Q: The starting design is a 67-residue minibinder against a putative ModE-family transcriptional regulator from Bacteroidia.

Target sequence: MKNPSFNMAAELSFYREGEIFLSNLQIRLMKQVILDGSIHAAAKNLKMSYQHAWHLLDKVNRLSPLPVVIRQKGGRDGGGCVVSNYGLKLIRTFEAKEIALKEFLANNKADFDTCFF

Starting binder: DDDDDDFDAALVTLYLYFGGEVIKVIIAIDNDDDDDDDGISVDPKNAKDKRKALKFAVRLYFYFKNN

This is the structural model for those sequences.
């Protein structure tokens, strides 16, 4: 007997002070800032407005006990942007939880199908 | 070990796809030590599969707390 077509997906969000702190979108934006060295270029590559990208990163900074994204003045890039060491830790923490979640879903998909049919 | 202090709670939104139907399950996972069954919600529109989704969400909750 064939089972119905079944698939699973999950989204992870971290919360602080009752607000969304980090989701996949914020992490992708932070990683893009690491690659591009500026919020403007990162926003362009992710197909979002500069204002939206700035708002997302500003909120991450406000909810964080330490700076996450830092503007650089007078550096070699002449006004670029960097992700702090604390920001890198947040990326690693979030991605480790995403990996664990993805592995859980993969390992339990067959059991879920079997248990209810 | 200091990664557990970087957020107050995690929220996992689980999407279960059944032949063009989707069931949304929301699992809230606090960083306190007493929330065994708290914060699991299943969309009432899909009540037929609610028991299946709930059992899976409980497994996920404990897996996530331990990893």

How does it sit?

A: Binder strand 8–18 pairs with a target strand through backbone hydrogen bonds. The binder's helix lays F56, L60, Y63 and F64 across a largely hydrophobic surface that includes target M8, L101, F104 and F112. All structures and binding effects here are computed, and none is measured.

Q: What does T to I at binder position 13 do?

A: It is predicted to boost binding, making this variant the incumbent, the design that further mutations build on. The backbone hydrogen bond to target E11 persists, and binder F64 gains one to target K97. Isoleucine suits strands, but its own contacts don't explain the gain.

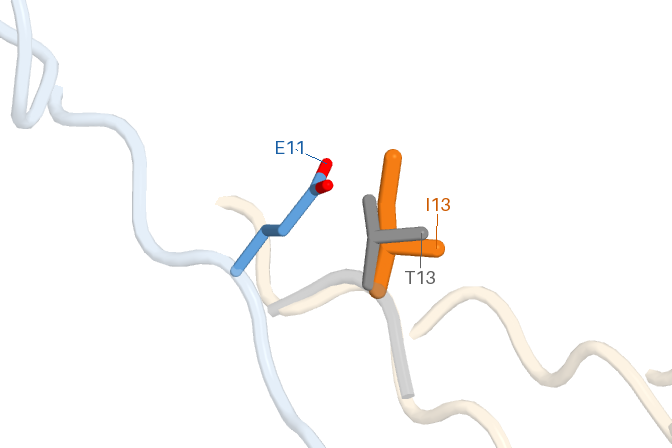
T to I at position 13 beside target E11, with the old side chain gray, the new one orange and target residues blue. Each close-up shows one of several predicted models, with close polar atoms joined by dashes; the text follows the consensus of the predictions, so the two can differ.

Q: And F to I at position 56?

A: The calculation favors it, and it is kept. Phenylalanine touches target M8, F104, L105, N108 and F112; isoleucine meets M8, F112 and F116, while binder R59 gains contact with target F112. A smaller hydrophobic side chain may fit better among these rings.

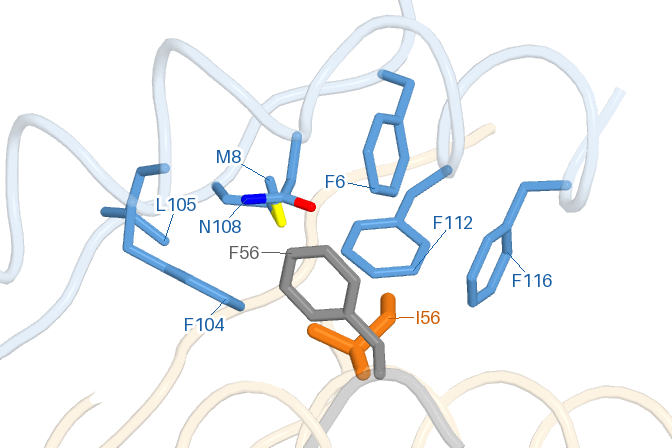
F to I at position 56 among target M8, F104, F112 and F116.

Q: What about R to L at position 59?

A: The predicted loss is large, with no reliable bound arrangement. The incumbent's arginine lies against target F104 and F112, hydrogen bonds to N108 and forms a salt bridge with D111. Leucine cannot supply those polar interactions, which probably accounts for the loss.

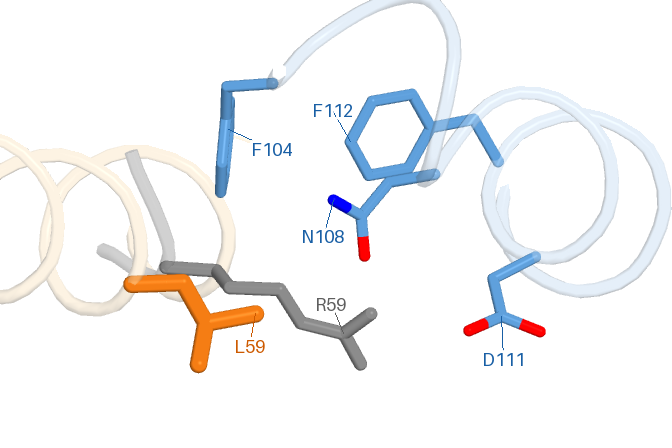
R to L at position 59 near target F104, N108, D111 and F112.

Q: How does D to N at position 1 fare?

A: Predicted affinity is essentially unchanged, so the incumbent stays. Neither residue holds a lasting contact with the target, and a hydrogen bond gained between binder D6 and target Y86 brings no evident benefit.

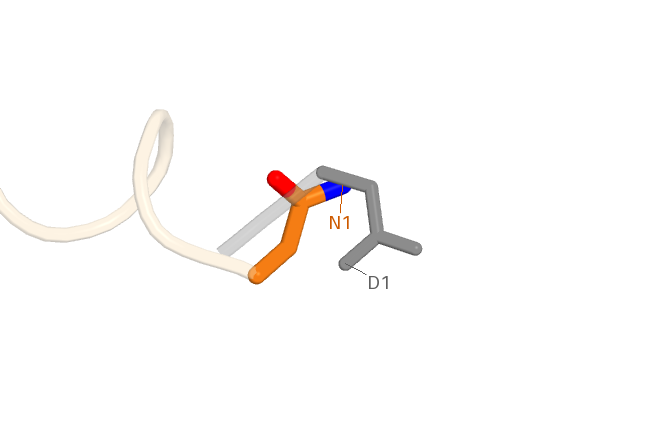
D to N at position 1, with no target residue close enough to draw.

Q: Suppose a variant combines L to N at position 11, I to Q at 56 and L to M at 60?

A: It is a far poorer predicted binder and cannot be placed with confidence. In the incumbent, L11 touches target Y15, I56 touches target M8, F112 and F116, and L60 touches target L101 and F104. Putting polar amides at hydrophobic contacts is a plausible cause, though no mutation is isolated here.

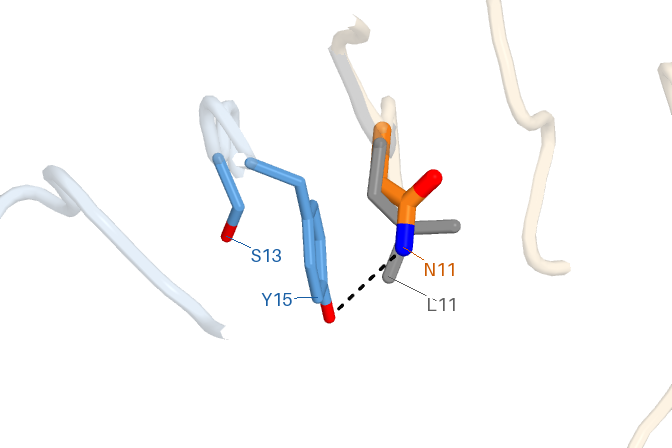
L to N at position 11 beside target S13 and Y15.

Q: What of D to V at position 5 with L to I at 16?

A: The calculation finds little difference, and neither is kept. Valine trades a backbone hydrogen bond to target R16 for contact with target K89, L90 and T93. Position 16 still meets target F6 and M8, while binder Y15 loses its hydrogen bond to target E11. These changes may cancel.

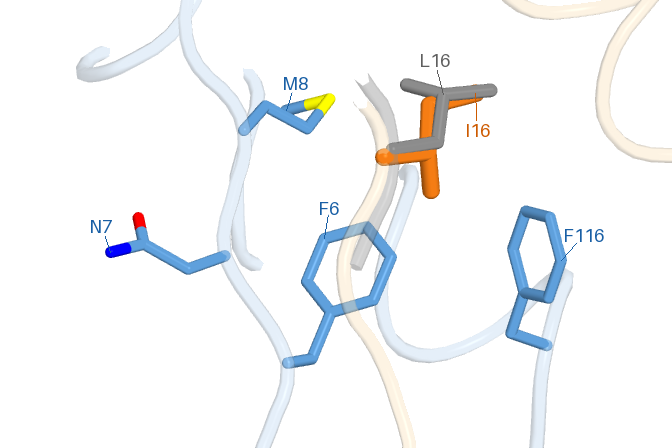
L to I at position 16 near target F6, N7, M8 and F116.

Q: And L to I at position 16 alone?

A: Predicted binding stays level, and the incumbent remains. Either isomer rests against target F6 and M8, and binder Y15 loses side-chain contact with target A9 at no apparent cost.

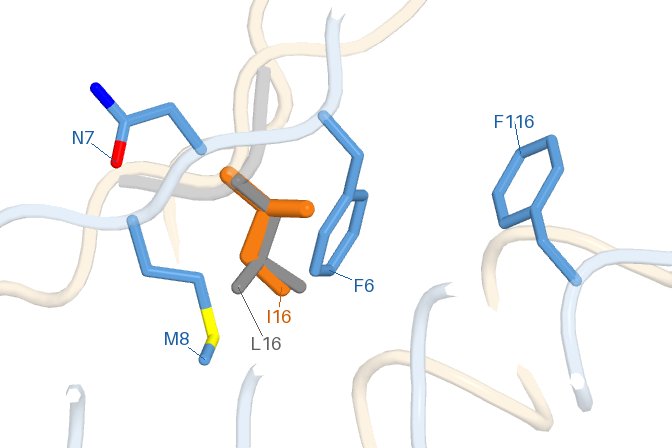
L to I at position 16 beside target F6 and M8.

Q: What if A to M at position 10 accompanies L to I at 16?

A: There is no clear predicted gain or loss, so neither is adopted. Alanine touches only target F14, whereas methionine also reaches L12 and K97; position 16 keeps its partners. Contacts elsewhere shift both ways: binder I56 gains target F104, for example, while binder L60 loses target L101.

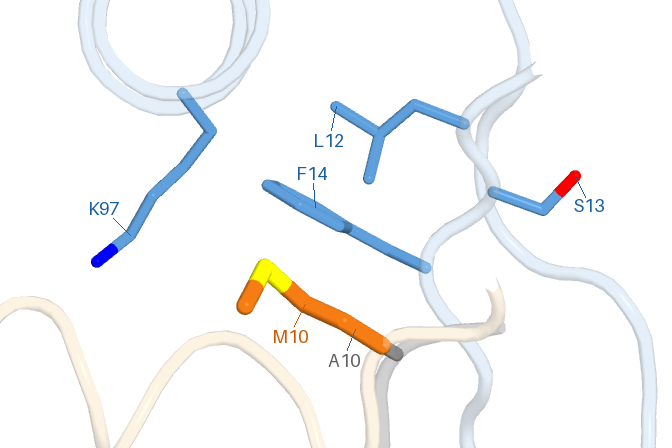
A to M at position 10 among target L12, S13, F14 and K97.

Q: How about I to E at position 13 with I to Y at 56?

A: The pair is predicted to diminish binding and is dropped. Glutamate keeps the backbone pairing but brings a negative charge close to target E11. Tyrosine only grazes target F104, N108 and F112, and binder K52 loses target F116. Repulsion and a poorly fitting ring could each contribute.

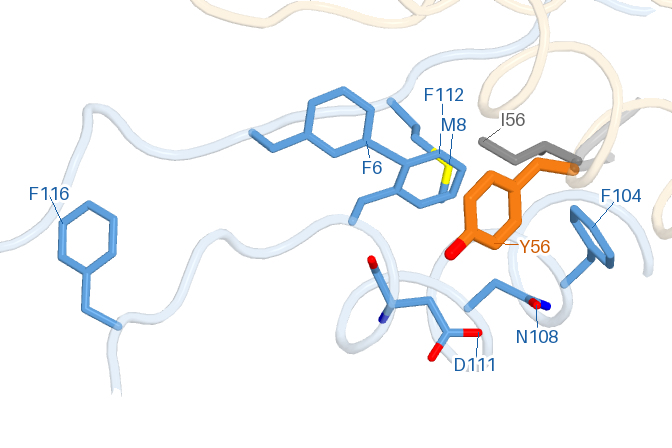
I to Y at position 56 among target M8, F104, N108 and F112.

Q: What happens with V to H at position 12?

A: Predicted affinity is much lower, and no dependable binding mode emerges. Valine sits against target L101, where a larger, more polar histidine is probably hard to accommodate.

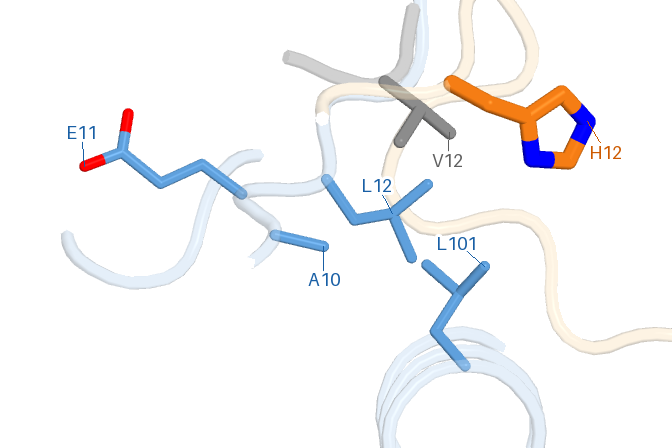
V to H at position 12, laid onto the earlier design's pose, near target A10, E11, L12 and L101.

Q: And A to M at position 10, L to V at 11 and D to H at 49 together?

A: This variant is a better predicted binder and becomes the incumbent. Methionine again spans target L12, F14 and K97. Valine preserves backbone pairing with target S13 and contact with target Y15, while histidine gives up a faint touch on target F116. Elsewhere, binder D6 switches a hydrogen bond from target T93 to Y86. No single mutation can take the credit.

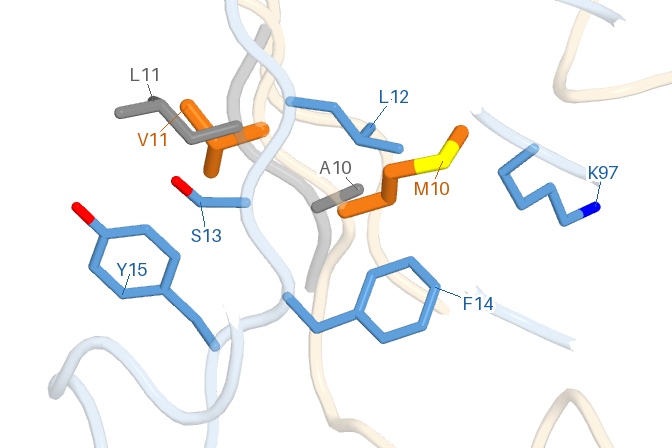
L to V at position 11 and A to M at 10, with target L12, F14, Y15 and K97.

Q: What does V to I at position 12 do?

A: It is neutral in the calculation and is not retained. Both residues contact target L101, suggesting room for a slightly larger aliphatic group.

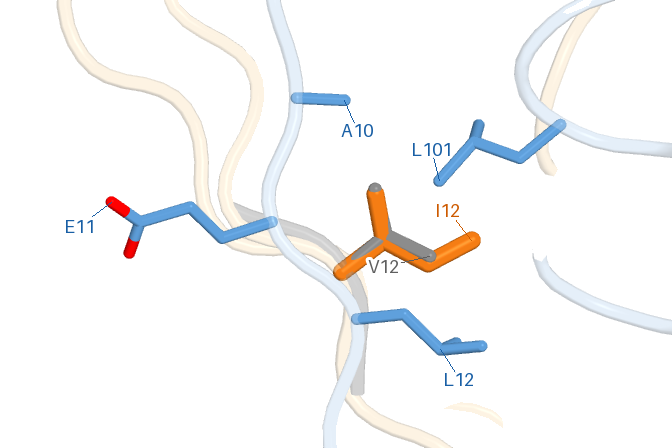
V to I at position 12 near target L12 and L101.

Q: And L to M at position 60 by itself?

A: Predicted affinity holds steady, so leucine stays. Methionine keeps target F104 and adds L101, while binder F64 loses contact with target K97. This tolerance hints that the amides were the trouble in the earlier variant carrying M60, although the background differs.

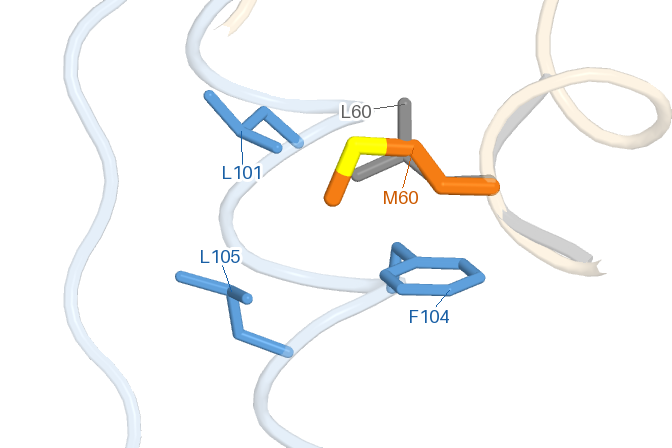
L to M at position 60 beside target L101, F104 and L105.

Q: How does I to V at position 56 compare?

A: It is about as good a predicted binder, and the incumbent stands. Valine retains target F104 and F112 but no longer reaches F6, a contact that seems dispensable.

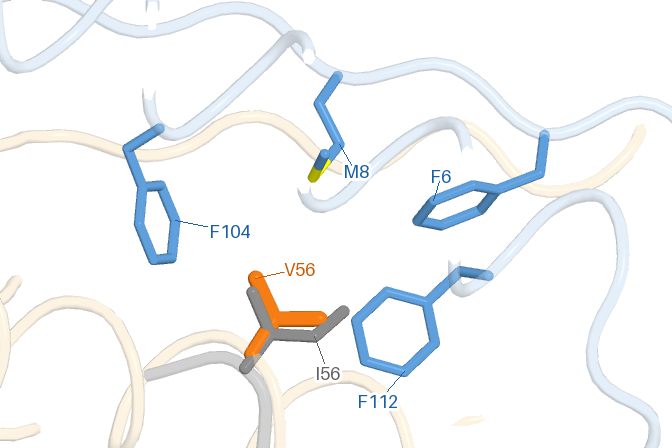
I to V at position 56 among target F6, M8, F104 and F112.

Q: What about L to I at position 16 with D to P at 36?

A: Together they give a predicted gain, and both join the incumbent. Position 16 still touches target F6 and M8, and binder L14 gains contact with target M8. Position 36 has no stable target contact either way. Since the mutation at 16 is neutral alone in an earlier design, proline may help by stiffening an acidic loop, but it is never tested separately.

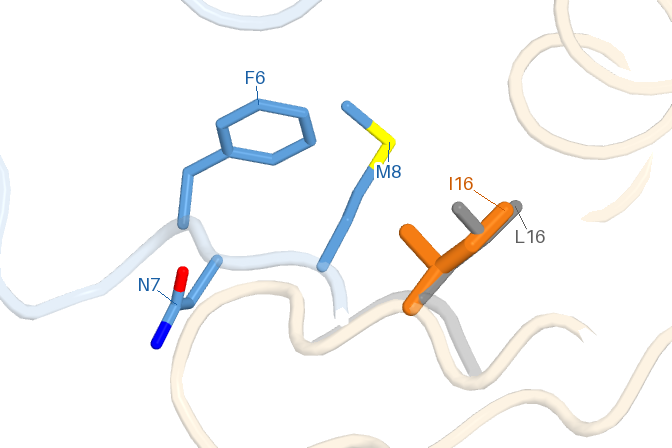
L to I at position 16 beside target F6, N7 and M8.

Q: And D to K at position 8?

A: The calculation disfavors it. Lysine keeps the backbone pairing with target Y15 but loses aspartate's contact with target R16 and its hydrogen bond to the backbone of target E17. A positive charge probably sits poorly beside that arginine.

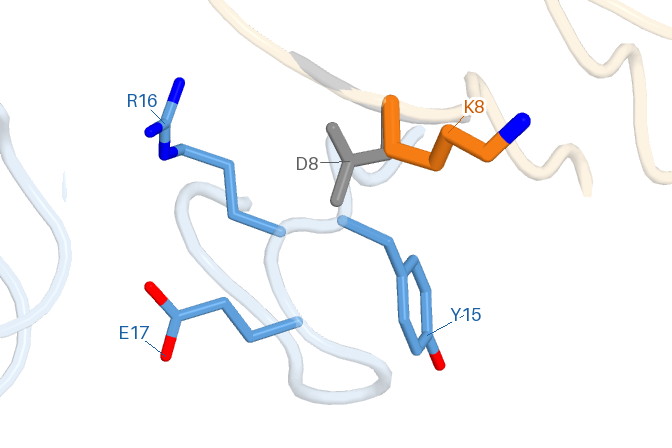
D to K at position 8 near target Y15, R16 and E17.

Q: What comes of D to E at position 6 with L to Y at 14?

A: They are predicted to diminish binding sharply. Glutamate retains the salt bridge to target K89 and contact with L90, but loses the hydrogen bonds to target R16 and Y86. Tyrosine meets target A10, whereas leucine touches target M8. Either the longer acid or the bulky ring could be responsible.

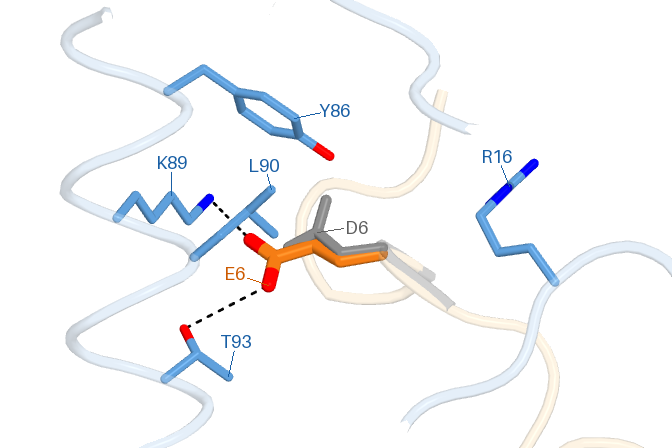
D to E at position 6 among target R16, Y86, K89 and L90.

Q: Which design comes out best overall?

A: The incumbent carrying M10, V11, I13, I16, P36, H49 and I56. It is a far better predicted binder than the start, with a confidently modelled interface.

Final sequence: DDDDDDFDAMVVILYIYFGGEVIKVIIAIDNDDDDPDDGISVDPKNAKHKRKALKIAVRLYFYFKNN

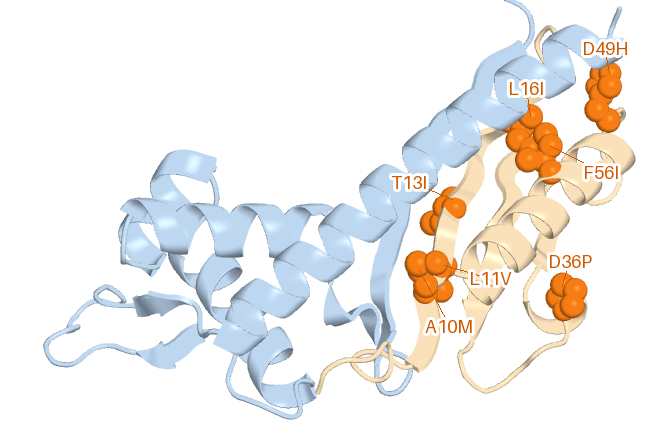
The final complex, with the target pale blue, the binder pale orange and side chains that differ from the start as orange spheres.

Q: So what does this target want from a binder?

A: The predictions favor a strand paired along target residues 5–15, backed by a helix covering the hydrophobic surface around target L101, F104 and F112. Aliphatic side chains suit this core: valine or isoleucine at binder positions 12 and 56, isoleucine at 13, leucine or isoleucine at 16, and leucine or methionine at 60. Around it, they favor keeping binder D6 near target Y86 and K89, binder D8 beside target R16, and binder R59 against target N108 and D111.

They disfavor histidine at binder position 12, lysine at 8 and leucine at 59. Amides at 11 and 56, glutamate at 6 or 13, and tyrosine at 14 or 56 also look risky, though that evidence comes only from combined mutations.